Biochemist: Let's start with the patch the binder covers. It is one face of a helix, largely greasy but with an acidic residue in it, plus the loop that follows and some neighbouring strands. The target is an S26 family signal peptidase from Mobilitalea sibirica, or perhaps one domain of it; such enzymes clip signal peptides from exported proteins. Every structure and outcome we discuss is computed by a prediction model, and no assay has measured any of it. These are the two chains.

Target sequence: MCQIKNIEFKTLYPFVKEIIDFGKHIRITVTGMSMYPFLRSNKDSVVLKATEYSNIRKGDIVLVQMDSKQYILHRIVRRKKHFFYMCGDAQTVSEGPIRKDQIIAKVIHVWREGRCISCSNLYWRILSFNWILLFPFRRFIIMTYCRVIRKIYHRILGGSLS

Starting binder, our first template: MKKISDKKKVKKILKLLKKAEKSNSKVSKSEFESILYQIIQFVAKYNISEEEYKKLRKEFKKVLAKWDKDDDDDDIPFEIIIQIQ

Backbone model:
């Protein structure tokens, strides 16, 4: 019920980890623009679940602790035997190798505009794979999406988009 | 803005956790969420020593273990909206 604002994730992480390791799920609000347009900063939230490396597939979104102690929520773009590469959906450079012990959790649900989307949903899986395949065209797709969404909202519902 | 550790307030949170641990009844999801929220607000407001932080984690883990792990929990996540920077 109560929302927690302006708290750094690193301060809360140990409690989040205890919940996840106990086998429960936790919902967090996404910040930053690196997962745009799939996860919008301060608008969308994700449900995290503890995971093992064997249960992670190309296209999954994972929460990782980097060696720099940063916590990053990005999409797996390439999976190898003992490590993987990931990339933010709005980014053009992948990160890796990421060791399997750096994985904290995977996203199982996305909350967007009051709707809950399962990451196992077929349409979500297809969209995720296509986003990886469309890597060279990301900037163009994102720019067009922003312009189309603004035009549709102005035309149908008025300008409530900022 | 600095947050100053307050040993008295840490003791209050630890008492809350120990009371929940010692209760004969299971801890409901809503009770657990309330406790977690109080811990988060406290940690956000005050500077806590590493030792105090470890105590809070340990007692929190004990209370978490009293939470009823029935089958319905898989579909109902904790709803704590935390912003990742």
């Amino acid at each position: 019920m109560c929302q927690i604002k302006n708290i750094e994730f690193k301060t809360l992480y140990p409690f989040v980890k205890e919940i996840i390791d106990f086998g429960k799920h936790i919902r967090i609000t996404v910040t930053g623009m690196s997962m745009y347009p799939f996860l919008r900063s301060n608008k969308d939230s994700v449900v995290l679940k503890a995971t093992e490396y064997s249960n992670i597939r190309k296209g999954d979104i994972v929460l990782v602790q980097m060696d720099s102690k940063q916590y990053i929520l990005h999409r797996i773009v390439r999976r190898k035997k003992h490590f993987f590469y990931m990339c933010g959906d709005a980014q053009t450079v992948s990160e890796g190798p990421i060791r399997k012990d750096q994985i904290i959790a995977k996203v199982i649900h996305v909350w967007r505009e009051g709707r809950c989307i399962s990451c196992s949903n077929l349409y979500w899986r297809i969209l995720s794979f296509n986003w990886i395949l469309l890597f060279p065209f990301r900037r163009f797709i994102i720019m067009t999406y922003c312009r189309v969404i603004r035009k549709i909202y102005h035309r149908i519902l008025g300008g409530s988009l900022s | 803005m600095k947050k100053i550790s307050d040993k008295k307030k840490v003791k209050k949170i630890l008492k809350l956790l120990k009371k929940a641990e010692k209760s004969n009844s299971k801890v409901s999801k809503s009770e657990f969420e309330s406790i977690l929220y109080q811990i988060i607000q406290f940690v956000a407001k005050y500077n806590i020593s590493e030792e105090e932080y470890k105590k809070l984690r340990k007692e929190f883990k004990k209370v978490l273990a009293k939470w009823d792990k029935d089958d319905d929990d898989d579909d109902i996540p904790f709803e704590i909206i935390i912003q990742i920077q």

Structural biologist: The binder is a small helical protein. Its helices 2 and 3 lie against the target's helix, and its C-terminal tail runs along the target's strands. Each candidate changes the best design so far.

Biochemist: First, R57Y, on helix 3. How would it change the binder's engagement with the target?

Structural biologist: It is predicted to strengthen engagement plainly, so R57Y enters the template. In the binder, R57 packs on the target's P14 and F15 and forms a salt bridge with its E18. Y57 keeps the packing, adds E18 to it, and replaces the salt bridge with a hydrogen bond. An aromatic ring probably suits this mix of greasy surface and one acid better than a charged chain does. The binder's Y53 loses its packing on P14, evidently a tolerable cost.

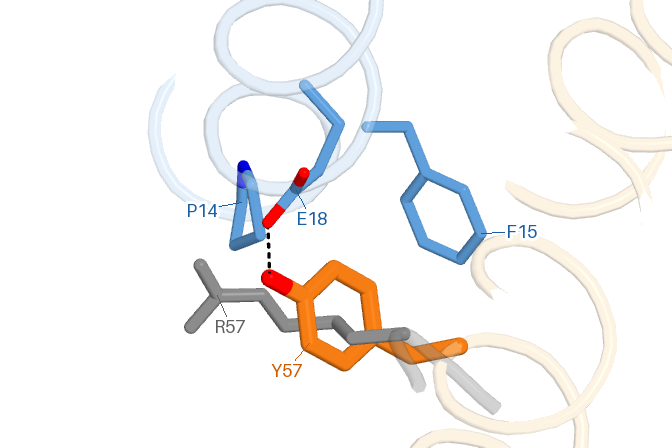
Close-up of R57Y with the target's P14, F15 and E18; the old side chain is gray, the new one orange and the target's residues blue. These views use one predicted model apiece and draw its polar contacts as dashes; the text counts only contacts that most of the models share.

Biochemist: Next, Y53L/D73E/I80A, with one mutation on helix 3 and two in the tail. Is complex formation favoured or disfavoured?

Structural biologist: Disfavoured, by the prediction, and the template stays put. The binder's Y53 hydrogen-bonds to the backbone of the target's T11 and packs on T11 and F15; L53 keeps the packing but has no hydroxyl for the bond. I80 packs on the target's I26, and A80 loses that, while its backbone pairing moves from R27 to T29. Position 73 has no steady contact either way. Lost polar and greasy contacts could both contribute, and the trio can't be separated.

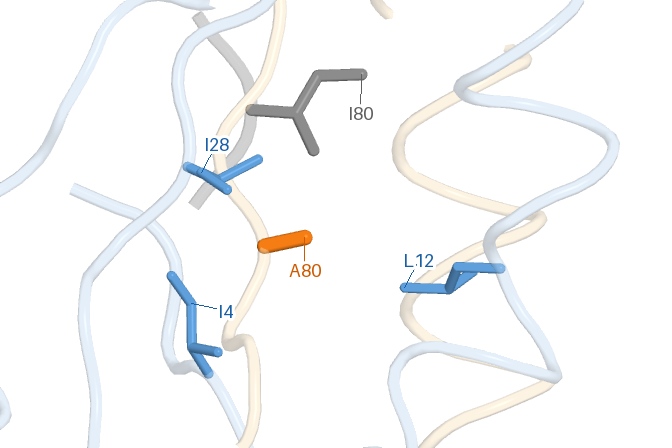
Close-up of I80A, with the old binder laid onto the new pose, near the target's I4, L12 and I28.

Biochemist: Now A44L/F60V/K61R, on helices 2 and 3. Does it make the association less stable?

Structural biologist: Yes, much less stable in the prediction, so the template is kept. In the template, A44 sits against the target's I7 and L12, F60 packs on F15, E18 and I19, and K61 lies along E18. The model can't place the candidate reliably, so its new contacts can't be read. One plausible factor is that valine is too small to replace the phenylalanine ring, but any of the three mutations may be responsible.

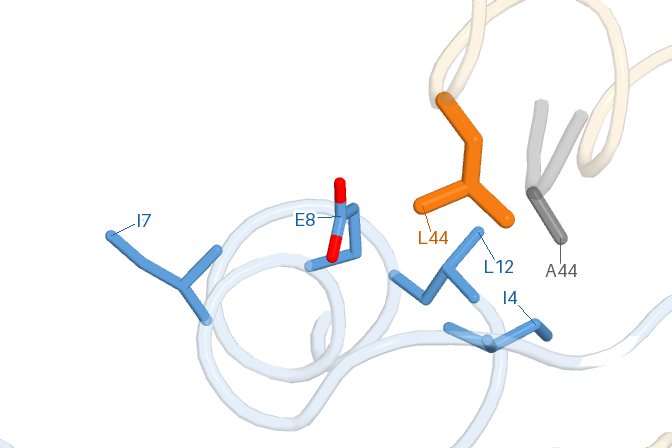
Close-up of A44L with the target's I4, I7, E8 and L12.

Biochemist: F60N/D71E returns to position 60 and adds a change in the loop after helix 3. What is the expected affinity change?

Structural biologist: A large decrease is predicted, and the template is unchanged. The binder's F60 again starts out packed on the target's F15, E18 and I19. N60 is small and polar, which should suit that greasy contact poorly. Once more the docked arrangement is too uncertain to interpret. D71 has no steady contact to lose, so suspicion leans towards F60N, without proof.

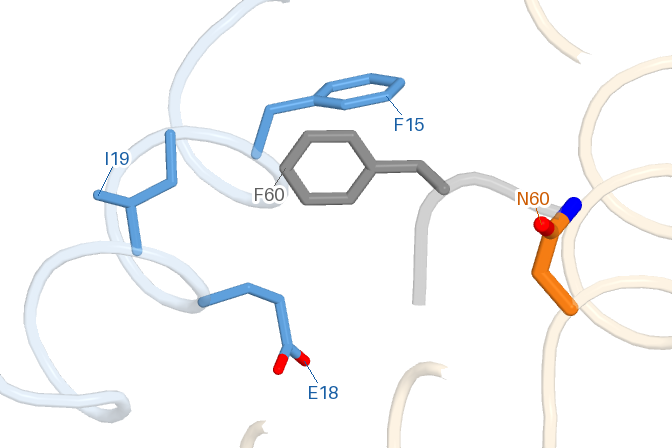
Close-up of F60N, laid onto the earlier design's pose, with the target's F15, E18 and I19.

Biochemist: W67L/I80V/Q85N changes three places between helix 3 and the C-terminus. How does it alter engagement?

Structural biologist: It is predicted to strengthen engagement, and all three mutations join the template. L67 keeps the tryptophan's packing on the target's F22 and K24, so the larger ring seems dispensable. V80 makes only slight contact with L12, R27, I28 and T29, where I80 had packed on I26 and paired with R27 through its backbone. N85 gives up a backbone hydrogen bond to T31 and just grazes S34. Elsewhere, the binder's L36 gains packing on I19. These contacts don't really explain the gain, and no single mutation can claim it.

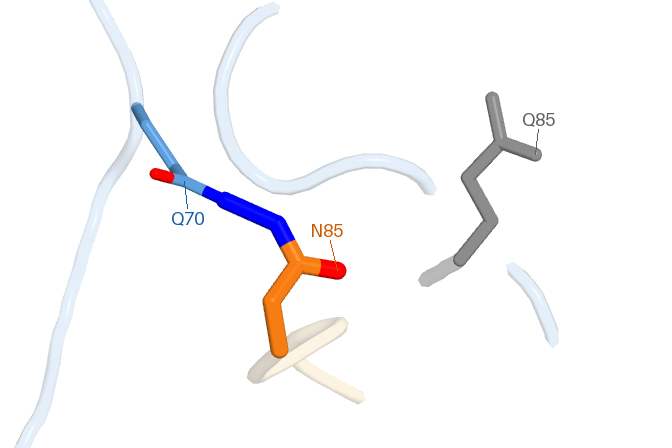
Close-up of Q85N, with the old binder laid onto the new pose, near the target's Q70.

Biochemist: Then Q41N/I82H/I84N, one mutation on helix 2 and two in the tail. Is complex formation favoured or disfavoured?

Structural biologist: Neither; predicted formation is about unaffected, and the template stays. The binder's I82 leaves the target's F9 and I28, and H82 instead makes a backbone hydrogen bond to T29. I84 loses its backbone bond to T31 and its packing on L73. Position 41 touches nothing steadily. The whole pose shifts, though, bringing a salt bridge from D71 to the target's K24 and packing of I81 on R27. Those gains may offset the losses.

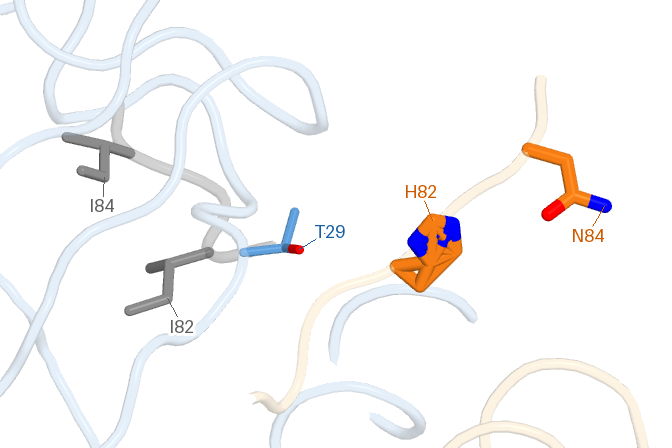
Close-up of I82H and I84N, with the old binder laid onto the new pose, near the target's T29.

Biochemist: I81T/Q83N stays in the tail. Does it make the association less stable?

Structural biologist: No, predicted stability is about the same, and neither mutation is carried forward. The binder's I81 packs on the target's I4; T81 turns to T29, with packing and a hydrogen bond. N83 packs on N6 and T31, where Q83 had only light contact with T31. D74 also gains a salt bridge with K24. The new polar contacts perhaps just compensate for the lost greasy one.

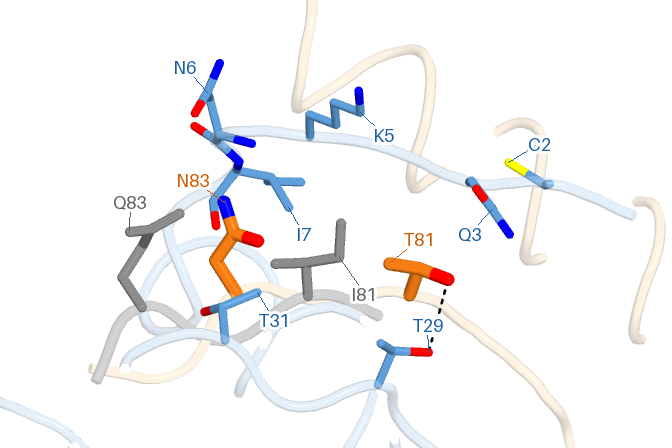
Close-up of Q83N and I81T with the target's C2, Q3, K5, N6, I7, T29 and T31.

Biochemist: F60H/I76H puts a histidine on helix 3 and another at the start of the tail. What affinity change is expected?

Structural biologist: A large decrease, according to the prediction, so the template holds. H60 still packs on the target's F15 but loses I19. Histidine keeps a ring, yet a smaller and more polar one, probably a poor match for this greasy spot. I76 has no steady contact before or after, though its mutation could matter in ways the contacts don't show.

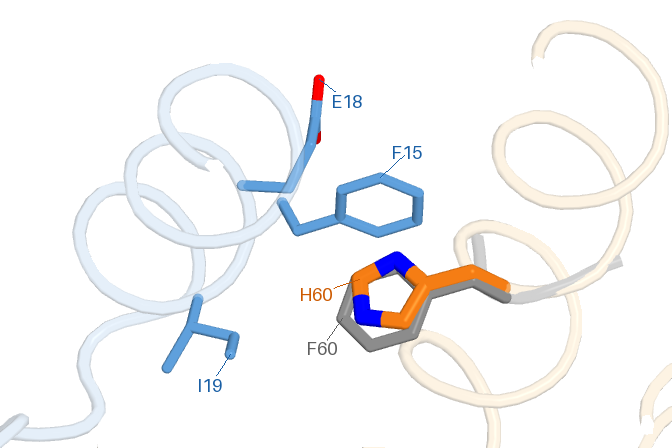
Close-up of F60H with the target's F15, E18 and I19.

Biochemist: L36H/I81Y pairs helix 2 with the tail. How would it change engagement?

Structural biologist: It is predicted to weaken engagement greatly, and the template remains. Oddly, H36 still packs on the target's I19, as L36 did. Y81 exchanges I4 for T29, and the binder's F60 even gains packing on E18. The contact list doesn't account for so large a loss. Setting a polar histidine against an isoleucine is one possible reason, but the two mutations aren't separated.

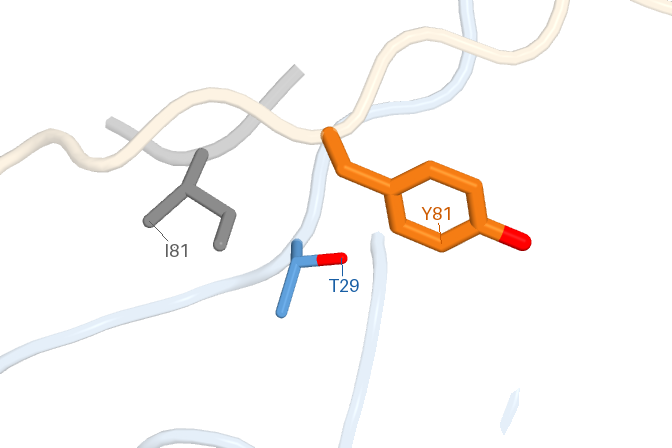
Close-up of I81Y, with the old binder laid onto the new pose, near the target's T29.

Biochemist: L64Y stands alone, near the end of helix 3. Is complex formation favoured or disfavoured?

Structural biologist: Strongly disfavoured in the prediction, and the template is retained. The binder's L64 packs on the target's E18 and F22. With Y64, the model no longer settles on a dependable arrangement. Tyrosine is bulkier and carries a hydroxyl, so it may simply not fit where leucine does. Here the effect belongs to one mutation.

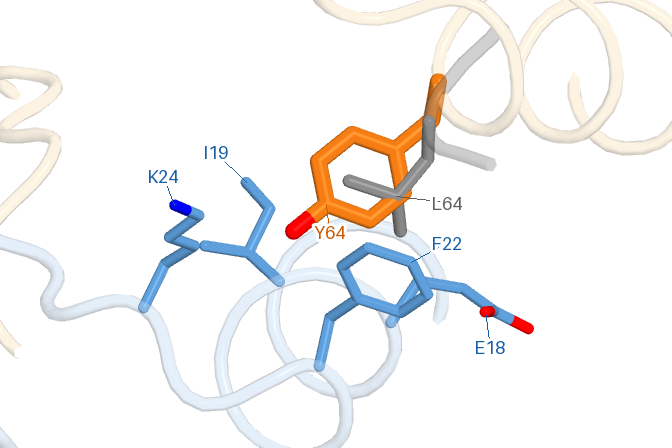
Close-up of L64Y with the target's E18, I19, F22 and K24.

Biochemist: I81T comes back, this time by itself. Does it make the association less stable?

Structural biologist: No, stability is predicted to be about the same, and the template doesn't change. I81's packing on the target's I4 fades to light contact with I4, K5 and T29. The binder's tail seems not to depend on a greasy side chain here.

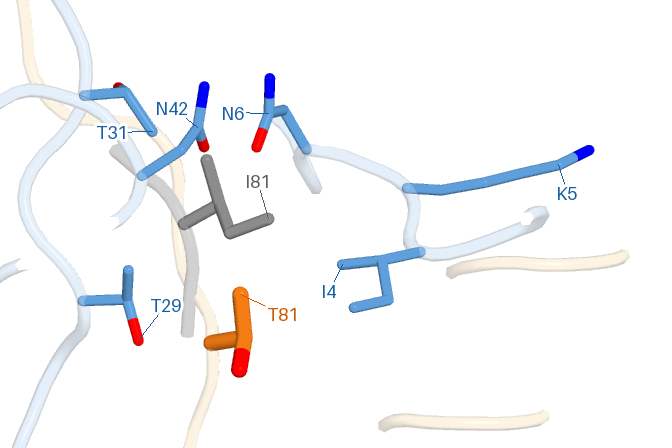
Close-up of I81T with the target's I4, K5, N6, T29, T31 and N42.

Biochemist: D72A removes a charge from the acidic loop after helix 3. What is the expected affinity change?

Structural biologist: None to speak of in the prediction, so the template stands. Position 72 has no steady target contact with either residue, which fits the flat result. The binder's D74 does gain a salt bridge with the target's K24, but with no visible benefit overall.

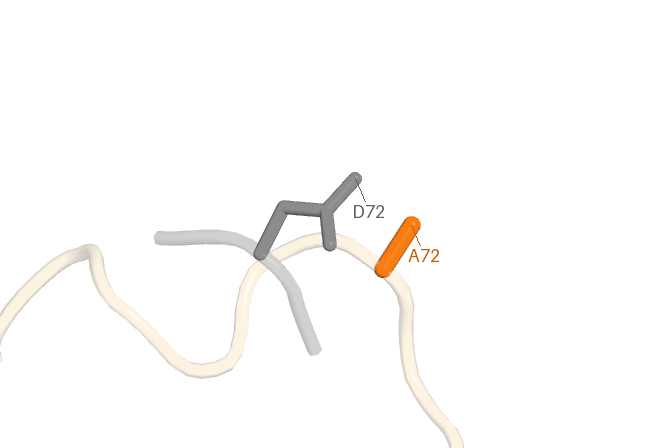
Close-up of D72A, with no target residue close enough to be drawn.

Biochemist: I81T/I82A shortens two neighbouring tail side chains. How would it affect engagement?

Structural biologist: It is predicted to strengthen engagement, and both mutations enter the template. T81 only brushes the target's I7. A82 packs on I7, where I82 had packed on F9 and I28. Elsewhere V80 packs on V16, and N85 hydrogen-bonds to S34 and to the backbone of L73. Since I81T alone changes little, I82A looks important, perhaps because a smaller residue lets the tail settle closer. It isn't tested without T81, however.

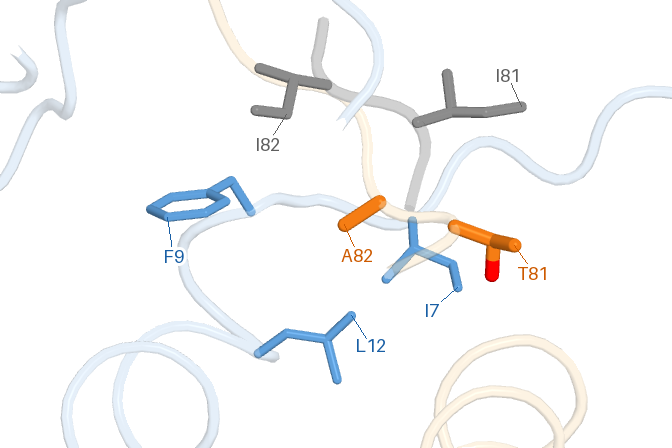
Close-up of I82A and I81T, with the old binder laid onto the new pose, near the target's I7, F9 and L12.

Biochemist: L36M/Y53F/A82R spans helix 2, helix 3 and the tail. Is complex formation favoured or disfavoured?

Structural biologist: Disfavoured, the prediction says, and the template is kept. M36 still packs on the target's I19. F53 keeps P14 and F15 but, lacking a hydroxyl, loses the hydrogen bond to T11's backbone. R82 gives up I7 for faint contact with E8 and T29. Nearby, I84 loses F9 and L63, and N85 loses its bond to L73's backbone, while F60 gains E18. The blame can't be divided among the three.

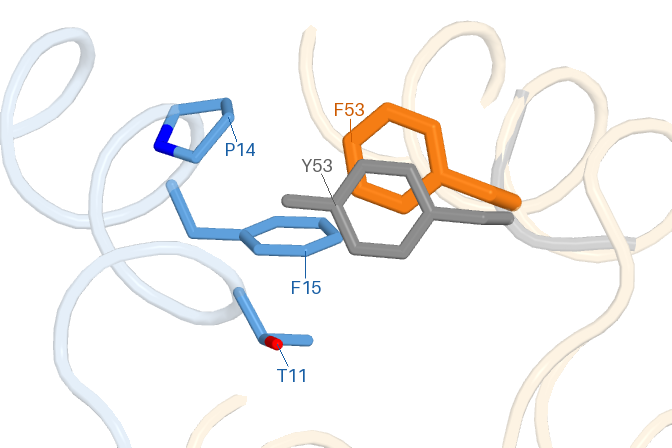
Close-up of Y53F with the target's T11, P14 and F15.

Biochemist: F78P/Q83N, both in the tail. Does it make the association less stable?

Structural biologist: Yes, less stable by prediction, so the template stays as it is. The binder's F78 packs on the target's I19 and K24 and pairs with H25 and R27 through its backbone. P78 loses all of that, keeping only light contact with I26 and R27; proline has neither the aromatic ring nor a backbone NH. N83 gains backbone pairing with I7 and F9 and a hydrogen bond to T31, but I84 loses its pairing with T31. F78P is the likelier culprit, though the pair isn't split.

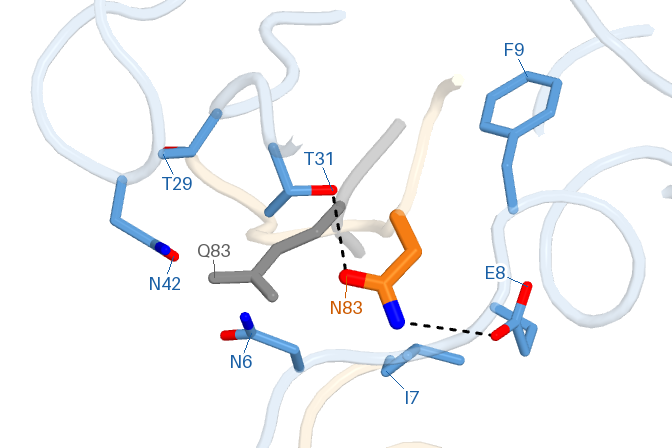
Close-up of Q83N with the target's N6, I7, E8, F9, T29, T31 and N42.

Biochemist: And V43L/Q83N, joining helix 2 to the tail. What affinity change is expected?

Structural biologist: An increase is predicted, and both mutations are carried forward. L43 keeps V43's packing on the target's T11 but loses L12. N83 trades its predecessor's packing on T31 for backbone pairing with I7 and F9 and packing on E8, while A82 gains F9. The extra backbone pairing may help, though it also appears in the weaker F78P candidate, so it isn't sufficient. The share due to V43L is unknown.

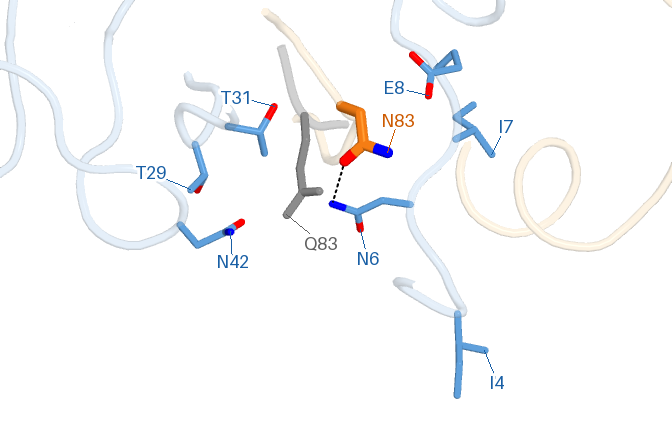
Close-up of Q83N with the target's I4, N6, I7, E8, T29, T31 and N42.

Biochemist: So which design finishes best?

Structural biologist: This last one, carrying V43L, R57Y, W67L, I80V, I81T, I82A, Q83N and Q85N. It is predicted to bind far better than the start, with a confidently modelled interface.

Final binder: MKKISDKKKVKKILKLLKKAEKSNSKVSKSEFESILYQIIQFLAKYNISEEEYKKLYKEFKKVLAKLDKDDDDDDIPFEVTANIN

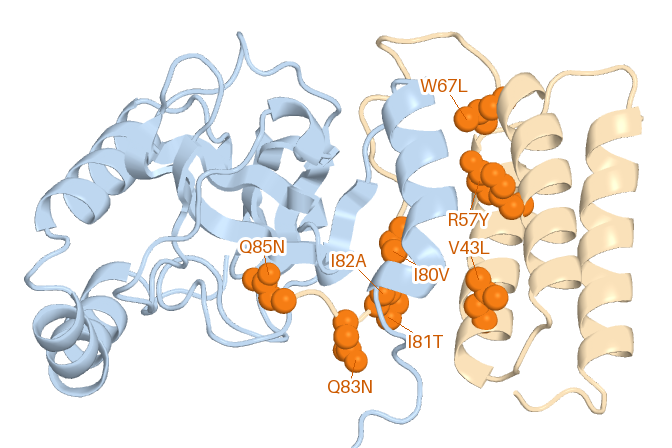
The whole final complex, target pale blue and binder pale orange, with the side chains that differ from the start as orange spheres.

Biochemist: What, then, does this target want from a binder?

Structural biologist: The predictions favor a greasy two-helix face against the target's helix. On helix 2, F32 and L36 cover I19, I39 covers F15, I40 covers L12 and L43 meets T11. On helix 3, L56 and F60 pack on F15. Keep phenylalanine at 60: valine, asparagine and histidine all appear in much weaker candidates, though always with companions. Keep leucine at 64, where tyrosine alone is heavily penalised. At 57, tyrosine alone beats arginine beside P14, F15 and E18. Tyrosine at 53 also looks worth keeping for its bond to T11's backbone, since both replacements sit in weaker combinations.

Biochemist: And the tail?

Structural biologist: It should lie along the strands and pair through its backbone: F78 with H25 and R27, V80 with R27, N83 with I7 and F9. Avoid proline at 78, most likely. Alanine at 82 looks better than isoleucine, while arginine there falls in a weaker trio. Position 81 accepts threonine, and 72 accepts alanine. Acidic residues suit the basic edge, with E79 meeting R27 and D74 meeting K24, but gaining the D74 bridge brings no clear improvement by itself. Above all, a longer contact list doesn't guarantee a better prediction.